Nanobody substitutions against a Muribaculaceae transcriptional repressor

A loop glutamine, able to form hydrogen bonds through both its side chain and its backbone, marks the nanobody's site on this transcriptional repressor from Muribaculaceae. The site also includes hydrophobic helix residues, a short strand and several acidic side chains.

Target sequence: MDSVNKYTANIDDILQRRQVRPTANRIAIFRELLNAGGPLSMAELEERLVTIDKSGLSRTLGLFASRHLVHVIEDGSGAAKYEACQGHSDHSIDDMHPHFHCEGCGVTVCLDDTPVPLVSVPDGYEVYSVNYVIKGLCGVCASKYNS

Starting nanobody: QVQLVESGGGLVQAGGSLRLSCAASGRTSSIHSMGWYRQAPGKQRELVAAILGDIFTAYGDFVKGRFTISRGNAKNTVYLQMNSLSVEDTAVYYCAAITRRIGLYRVANPDVVNYWGQGTQVTVSS

Folding the sequences together gives this model.
Amino acid sequence: MDSVNKYTANIDDILQRRQVRPTANRIAIFRELLNAGGPLSMAELEERLVTIDKSGLSRTLGLFASRHLVHVIEDGSGAAKYEACQGHSDHSIDDMHPHFHCEGCGVTVCLDDTPVPLVSVPDGYEVYSVNYVIKGLCGVCASKYNS
Amino acid sequence: QVQLVESGGGLVQAGGSLRLSCAASGRTSSIHSMGWYRQAPGKQRELVAAILGDIFTAYGDFVKGRFTISRGNAKNTVYLQMNSLSVEDTAVYYCAAITRRIGLYRVANPDVVNYWGQGTQVTVSS
Repeated sequence: MDSVNKYTANIDDILQRRQVRPTANRIAIFRELLNAGGPLSMAELEERLVTIDKSGLSRTLGLFASRHLVHVIEDGSGAAKYEACQGHSDHSIDDMHPHFHCEGCGVTVCLDDTPVPLVSVPDGYEVYSVNYVIKGLCGVCASKYNS
Repeated sequence: QVQLVESGGGLVQAGGSLRLSCAASGRTSSIHSMGWYRQAPGKQRELVAAILGDIFTAYGDFVKGRFTISRGNAKNTVYLQMNSLSVEDTAVYYCAAITRRIGLYRVANPDVVNYWGQGTQVTVSS
């Protein structure tokens, strides 16, 4: 039994700043991504947002990715995961962080304490995002494997 | 190792205003989010306001637009502007730092906080 806390967040303003009209569905989807505090797959979003159909959800995530509102994480699981960008810049490179994918339990988590290493690109190239995923076994799964 | 130092508390008449400040030092690059919590005698510590990452703000329901959280340019200072204060706002106000990405509604739970300040007393007289 948990009390439900209602909090004001500036989601409308953030969507508008990225040139996304803040419809009720778009606000609801972004709020779920922000509430997760980590990456969610399409399937996980469908479970949380039962009133929004799969095609509408897919189009909205595509829009959010194109406006740099979300990070798209390819962790090798066969399904892309999505995470709300919490940085200032329109291209969000300053909010990039590594992820760890556990091959034992399938969970992907943020490594918030570790910056993504920046590498040089040729002159005239523009960098929009970096997808940096580390794979292995999490502490729990590694313990089970060695027992 | 992050140290948080609050300032700006004190005695104020009902209807008045105060501005709280909190400065972080030490490993400030590890801070993802900062906020303010408060604790009145005999009550549990509760969320007042937080900034998640650089841009998302959350407020407790009791704030009702009276308080504004803001961050300094370097991400290691946070402010709380408190307007229209009432006697129910009397409490010790704590600066908080969170070193990992957390969900929006989880910020209401004080257990997510990694570092606390010493607290600053705010007393609102009628």

All structures and binding outcomes here are computed predictions, not measurements. Numbering is sequential along each chain and follows no antibody scheme. Each mutant is compared with the parent sequence, meaning the best nanobody up to that point.

The first mutant has lysine in place of Arg100, a CDR3 residue that only grazes the target's Asp112. The substitution is predicted to strengthen binding and enters the parent sequence. Lysine keeps the charge and the same marginal contact, so the contacts do not explain the gain.

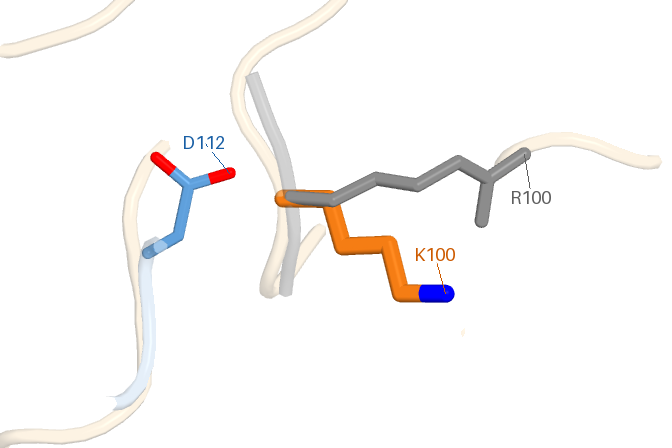
Lysine (orange) in place of Arg100 (gray), with the target's Asp112 in blue. Each close-up shows one of several predicted models, with close polar atoms joined by dashes; only those that persist from model to model count as bonds in the text.

Methionine in place of Leu104 alters a CDR3 residue that rests against target Leu34 and Asn35, with a backbone hydrogen bond to Leu34. The calculation disfavors it, and leucine stays. Methionine retains those contacts and also reaches target Tyr7, Ala9 and Arg31, but confining its more flexible chain may cost more than they return.

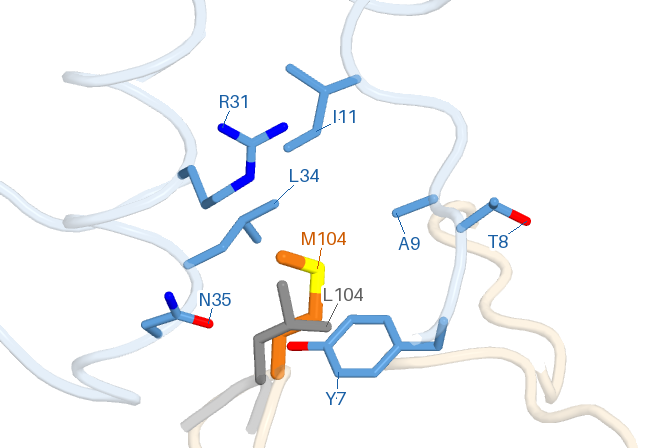
Methionine in place of Leu104, among target Tyr7, Ala9, Arg31, Leu34 and Asn35.

In CDR2, Asp54 shares a backbone hydrogen bond with target Gln86, touches His88 and lies near the like charge of Asp94. Threonine in its place is predicted to weaken binding and is dropped. It removes the charge pairing and adds a hydrogen bond to the Gln86 backbone, which leaves the loss unexplained by contacts.

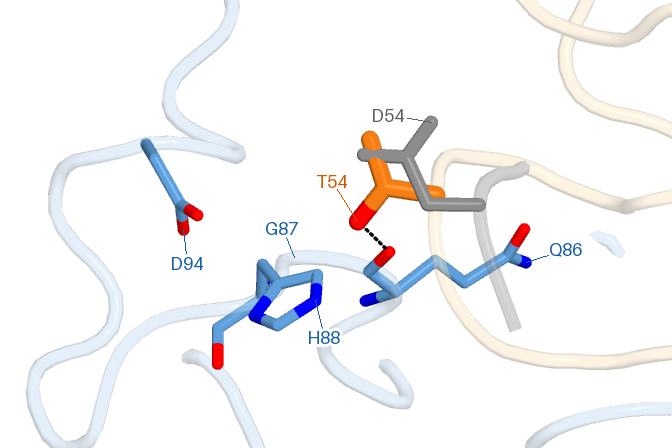
Threonine in place of Asp54, with target Gln86, Gly87, His88 and Asp94.

Tyrosine in place of Leu104 puts an aromatic ring where leucine meets target Leu34 and Asn35. This is predicted to destabilize the complex greatly, so the parent sequence stands. The mutant cannot be placed reliably on the target; the ring may be too bulky for the space beside the helix.

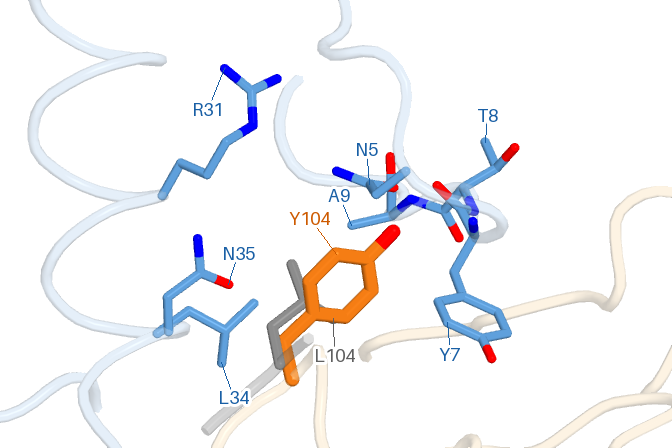
Tyrosine in place of Leu104, with target Tyr7, Ala9, Arg31, Leu34 and Asn35.

The next mutant has leucine in place of Ile55, a CDR2 residue that contacts target Ile14, Gln86, Gly87 and His88 and hydrogen-bonds through its backbone to Asn10. It is computed to be unfavorable and is set aside. Leucine loses the packing against Gln86 and His88, suggesting that isoleucine's branch near the backbone fits this loop better.

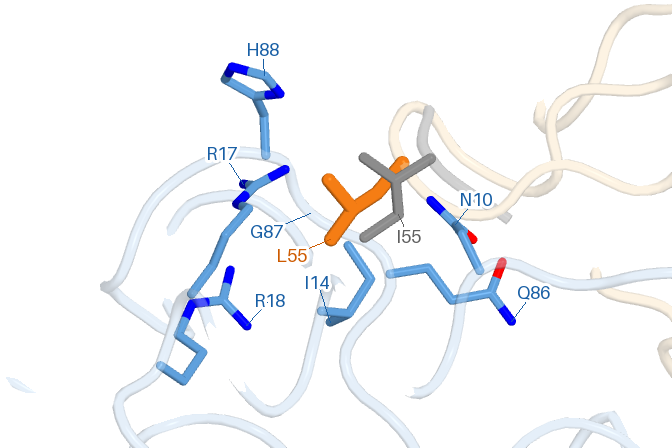
Leucine in place of Ile55, with target Asn10, Ile14, Gln86, Gly87 and His88.

Valine in place of Ser30 changes a CDR1 position with no lasting contact to the target. Predicted binding is essentially unchanged, and serine is retained. Valine also finds no steady partner, probably because the position lies outside the interface.

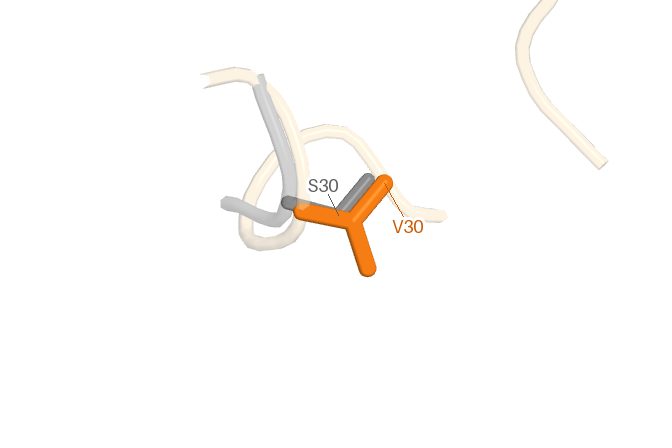
Valine in place of Ser30, with no target residue near enough to draw.

Leu52 in CDR2 just brushes the target's Gln86. Glutamine in its place is predicted to impair binding severely and is not kept. No dependable bound arrangement emerges. Leucine's slight contact cannot account for so large an effect, though it might help hold CDR2 in shape.

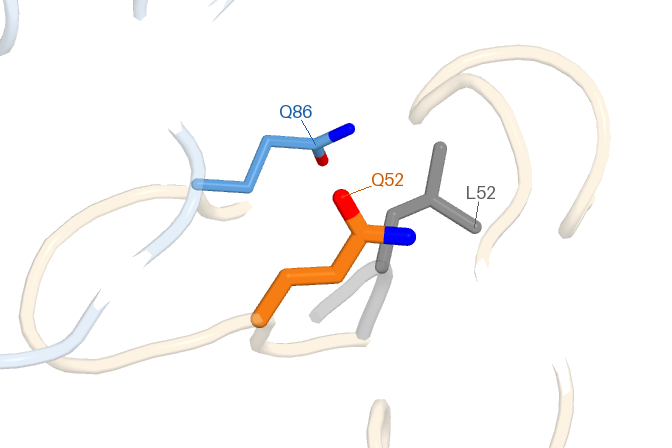
Glutamine in place of Leu52, beside target Gln86.

Tyrosine in place of Thr57 enlarges a CDR2 residue in light contact with target Thr8, Ala9 and Asn10. The mutant is disfavored by the calculation, and threonine remains. Tyrosine lies against Asn10 and makes a backbone hydrogen bond to it, so the contacts offer no clear cause. Threonine may better support an extended backbone here.

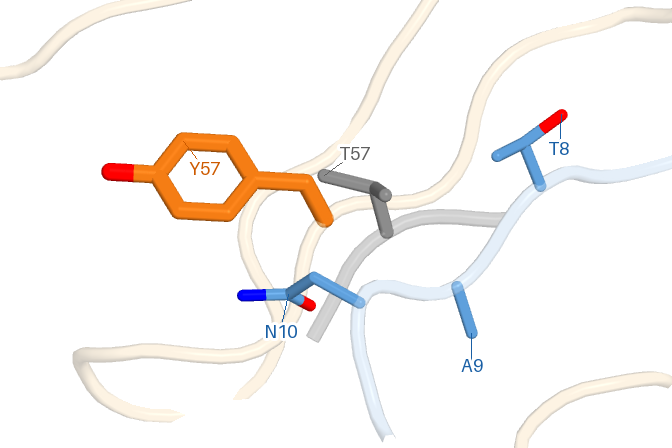
Tyrosine in place of Thr57, with target Thr8, Ala9 and Asn10.

One position along, leucine in place of Ala58 extends a side chain that scarcely reaches target Thr8. This is predicted to stabilize the complex and is carried forward. Leucine covers Tyr7, Thr8 and Ala9 of the target strand, while the nanobody gains hydrogen bonds from Leu47 to target Tyr7 and from Thr57 to target Asn10. Some CDR3 packing is lost, but filling this space appears to seat CDR2 more firmly.

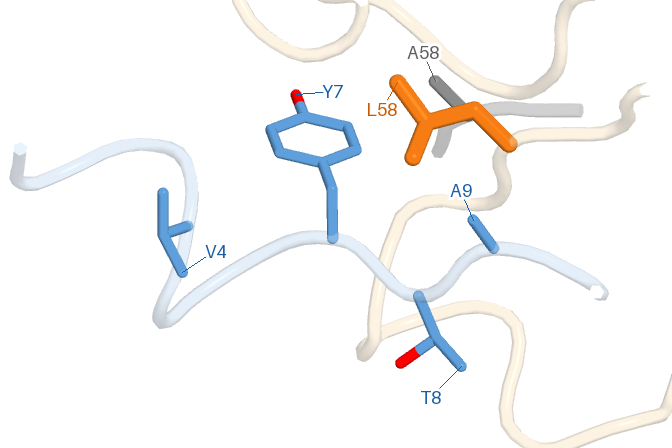
Leucine in place of Ala58, with target Val4, Tyr7, Thr8 and Ala9.

Glutamate in place of Asp54 lengthens an acid that now lies against target Gly87 and His88 and bonds to the Gln86 backbone. The change is computed to be neutral, and aspartate stays. Glutamate keeps the Gln86 bond and adds one to the His88 backbone, but approaches the negative charge of target Asp94. These effects may cancel.

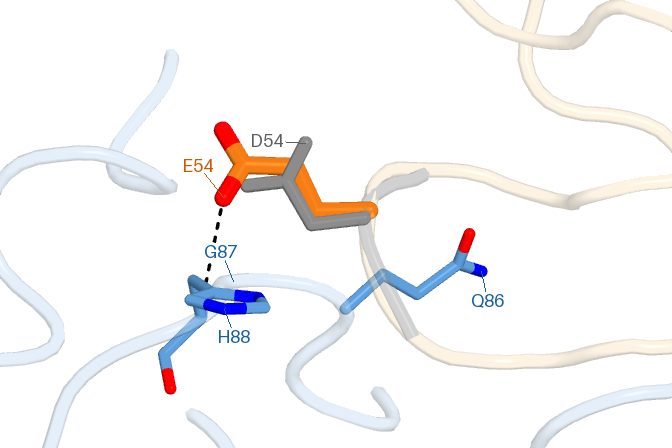
Glutamate in place of Asp54, with target Gln86, Gly87 and His88.

Lysine in place of Leu104 brings a charge to a position that now packs against and bonds to target Leu34. Binding is predicted to weaken sharply, and leucine is retained. The bound geometry is uncertain, but a charged group is probably costly to bury beside this hydrophobic residue.

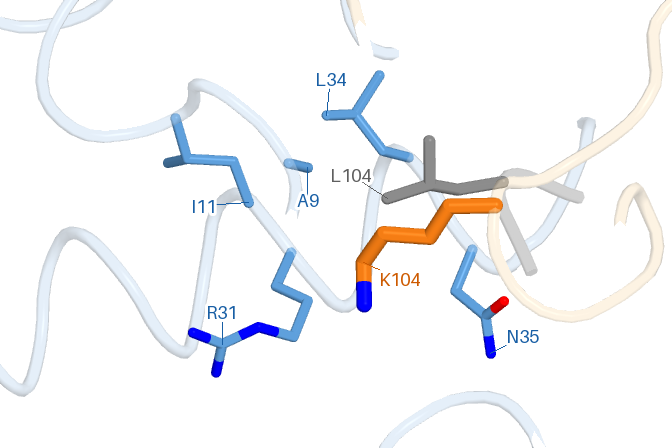
Lysine in place of Leu104, overlaid on the parent's pose, with target Ala9, Ile11, Arg31, Leu34 and Asn35.

Arg101 in CDR3 forms salt bridges with target Asp95 and Asp112, hydrogen-bonds to His97 and touches Cys110. Leucine in its place is predicted to impair binding and is discarded. Leucine merely rests against target Gln86 and Asp112, and nanobody Gly53 and Ile55 lose contacts with the Gln86 loop. The acidic patch likely needs a long, positive partner.

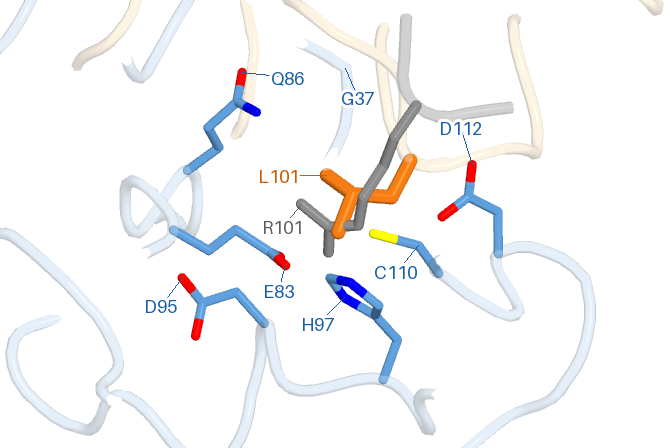
Leucine in place of Arg101, with target Gln86, Asp95, His97, Cys110 and Asp112.

Glycine in place of Leu58 removes the side chain lying across target Tyr7, Thr8 and Ala9. The calculation strongly disfavors this, so leucine stays. Glycine makes no persistent contact, and nanobody Leu47 and Thr57 lose hydrogen bonding to the target. Together with the alanine comparison, this suggests that hydrophobic bulk here steadies the neighboring contacts.

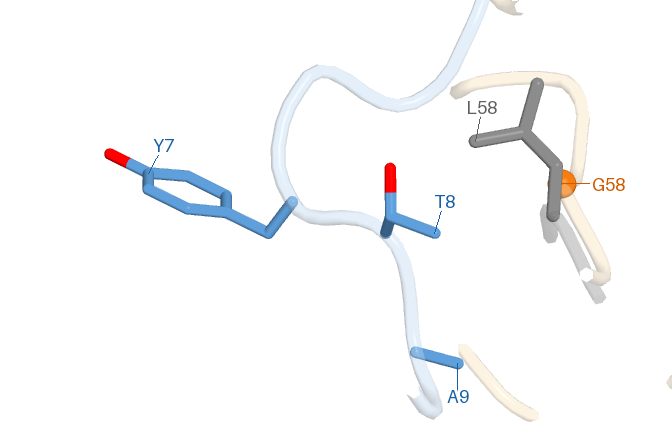
Glycine in place of Leu58, with target Tyr7, Thr8 and Ala9.

Phe56 in CDR2 sits against target Ile14, Phe30, Leu34 and Gln86. Aspartate in its place is predicted to destabilize the complex and is not adopted. It keeps only the Ile14 contact, and although new contacts appear elsewhere, nanobody Gly53 and Asp54 lose their hydrogen bonds to Gln86. A carboxylate probably suits this largely nonpolar patch poorly.

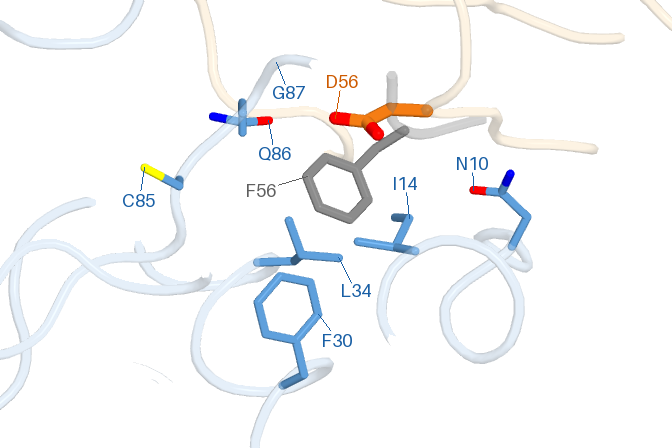
Aspartate in place of Phe56, with target Ile14, Phe30, Leu34 and Gln86.

Tyrosine in place of Ile102 changes a CDR3 residue that skims target Leu34 and Gly37. Predicted binding stays about level, and the parent sequence keeps isoleucine. Tyrosine makes the same faint contacts, so its ring seems to add little to the interface.

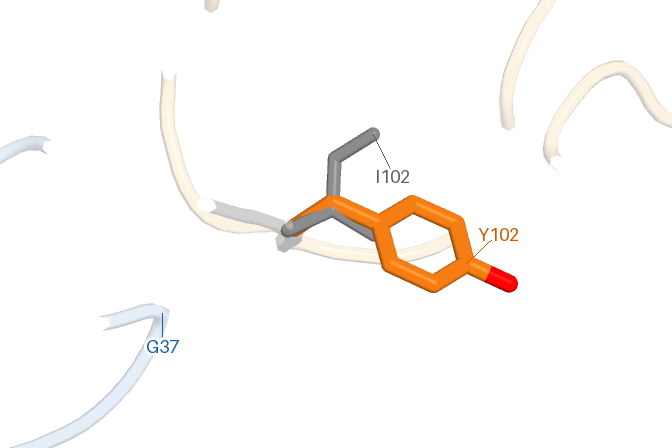
Tyrosine in place of Ile102, near target Gly37.

Valine in place of Phe56 shrinks the side chain that meets target Ile14, Phe30, Leu34 and Gln86. The substitution is predicted to improve binding and joins the parent sequence. Valine gives up only Phe30, while nanobody Ile55 gains a backbone hydrogen bond with target Gln86 and Leu104 reaches target Ala9. A smaller group that remains hydrophobic may let the surrounding loops settle closer.

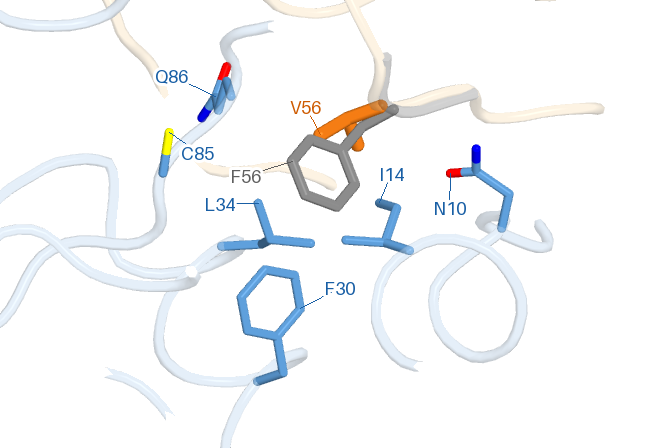
Valine in place of Phe56, with target Ile14, Phe30, Leu34 and Gln86.

His32 in CDR1 hydrogen-bonds to target Gln86. Tyrosine in its place is computed to make little difference, and histidine remains. Tyrosine bonds to target Gln86 and Asp95 and leans on Gln86, but nanobody Gly53 loses its own bond to that glutamine, perhaps offsetting the gain.

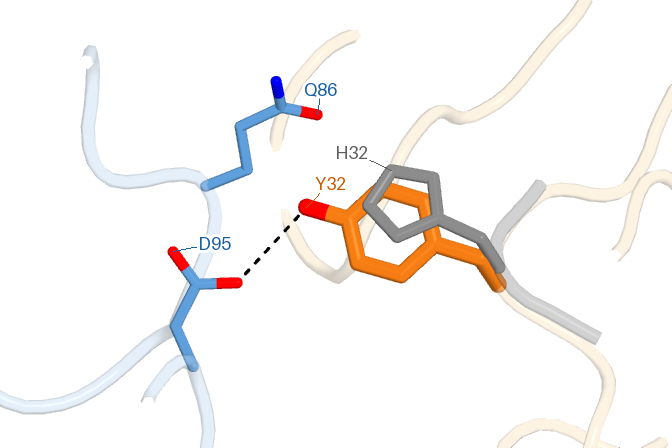
Tyrosine in place of His32, with target Gln86 and Asp95.

The best design of the series carries valine in place of Phe56, leucine in place of Ala58 and lysine in place of Arg100. The calculation favors it over the start by a wide margin, and its interface is predicted with confidence.

Final nanobody: QVQLVESGGGLVQAGGSLRLSCAASGRTSSIHSMGWYRQAPGKQRELVAAILGDIVTLYGDFVKGRFTISRGNAKNTVYLQMNSLSVEDTAVYYCAAITKRIGLYRVANPDVVNYWGQGTQVTVSS

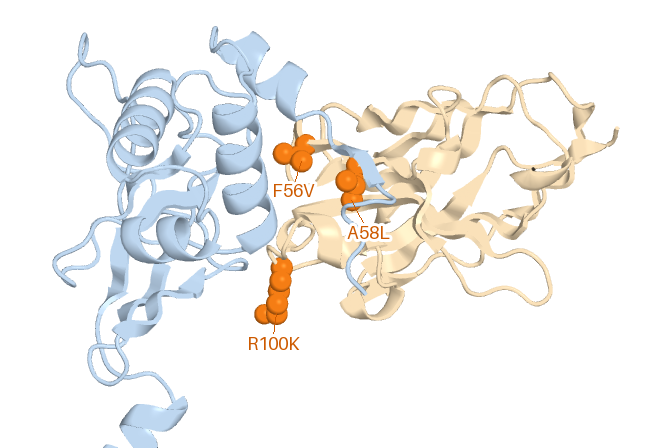
The final complex, with the target pale blue, the nanobody pale orange and the side chains of Val56, Leu58 and Lys100 as orange spheres.

The predictions favor a binder whose CDR2 backbone bonds to the target's Gln86, Asn10 and Thr8, supported by well-fitted aliphatic side chains. These are Ile55 against the target's Gln86 loop, a compact Val56 on target Ile14 and Leu34, and Leu58 across the target strand. In CDR3, they favor a positive Arg101 between target Asp95 and Asp112, Leu104 against target Leu34, and lysine over arginine at 100. Nanobody Leu47, Asp61, Tyr105 and Ala108 also contact target Tyr7 in the model, though none is varied here.

The largest predicted penalties come from glycine at nanobody position 58, glutamine at 52, and tyrosine or lysine at 104. The calculation also disfavors aspartate at 56, leucine at 55 or 101, threonine at 54, tyrosine at 57 and methionine at 104. Several of these add contacts, so matching shape and charge appears to matter more than touching more of the target.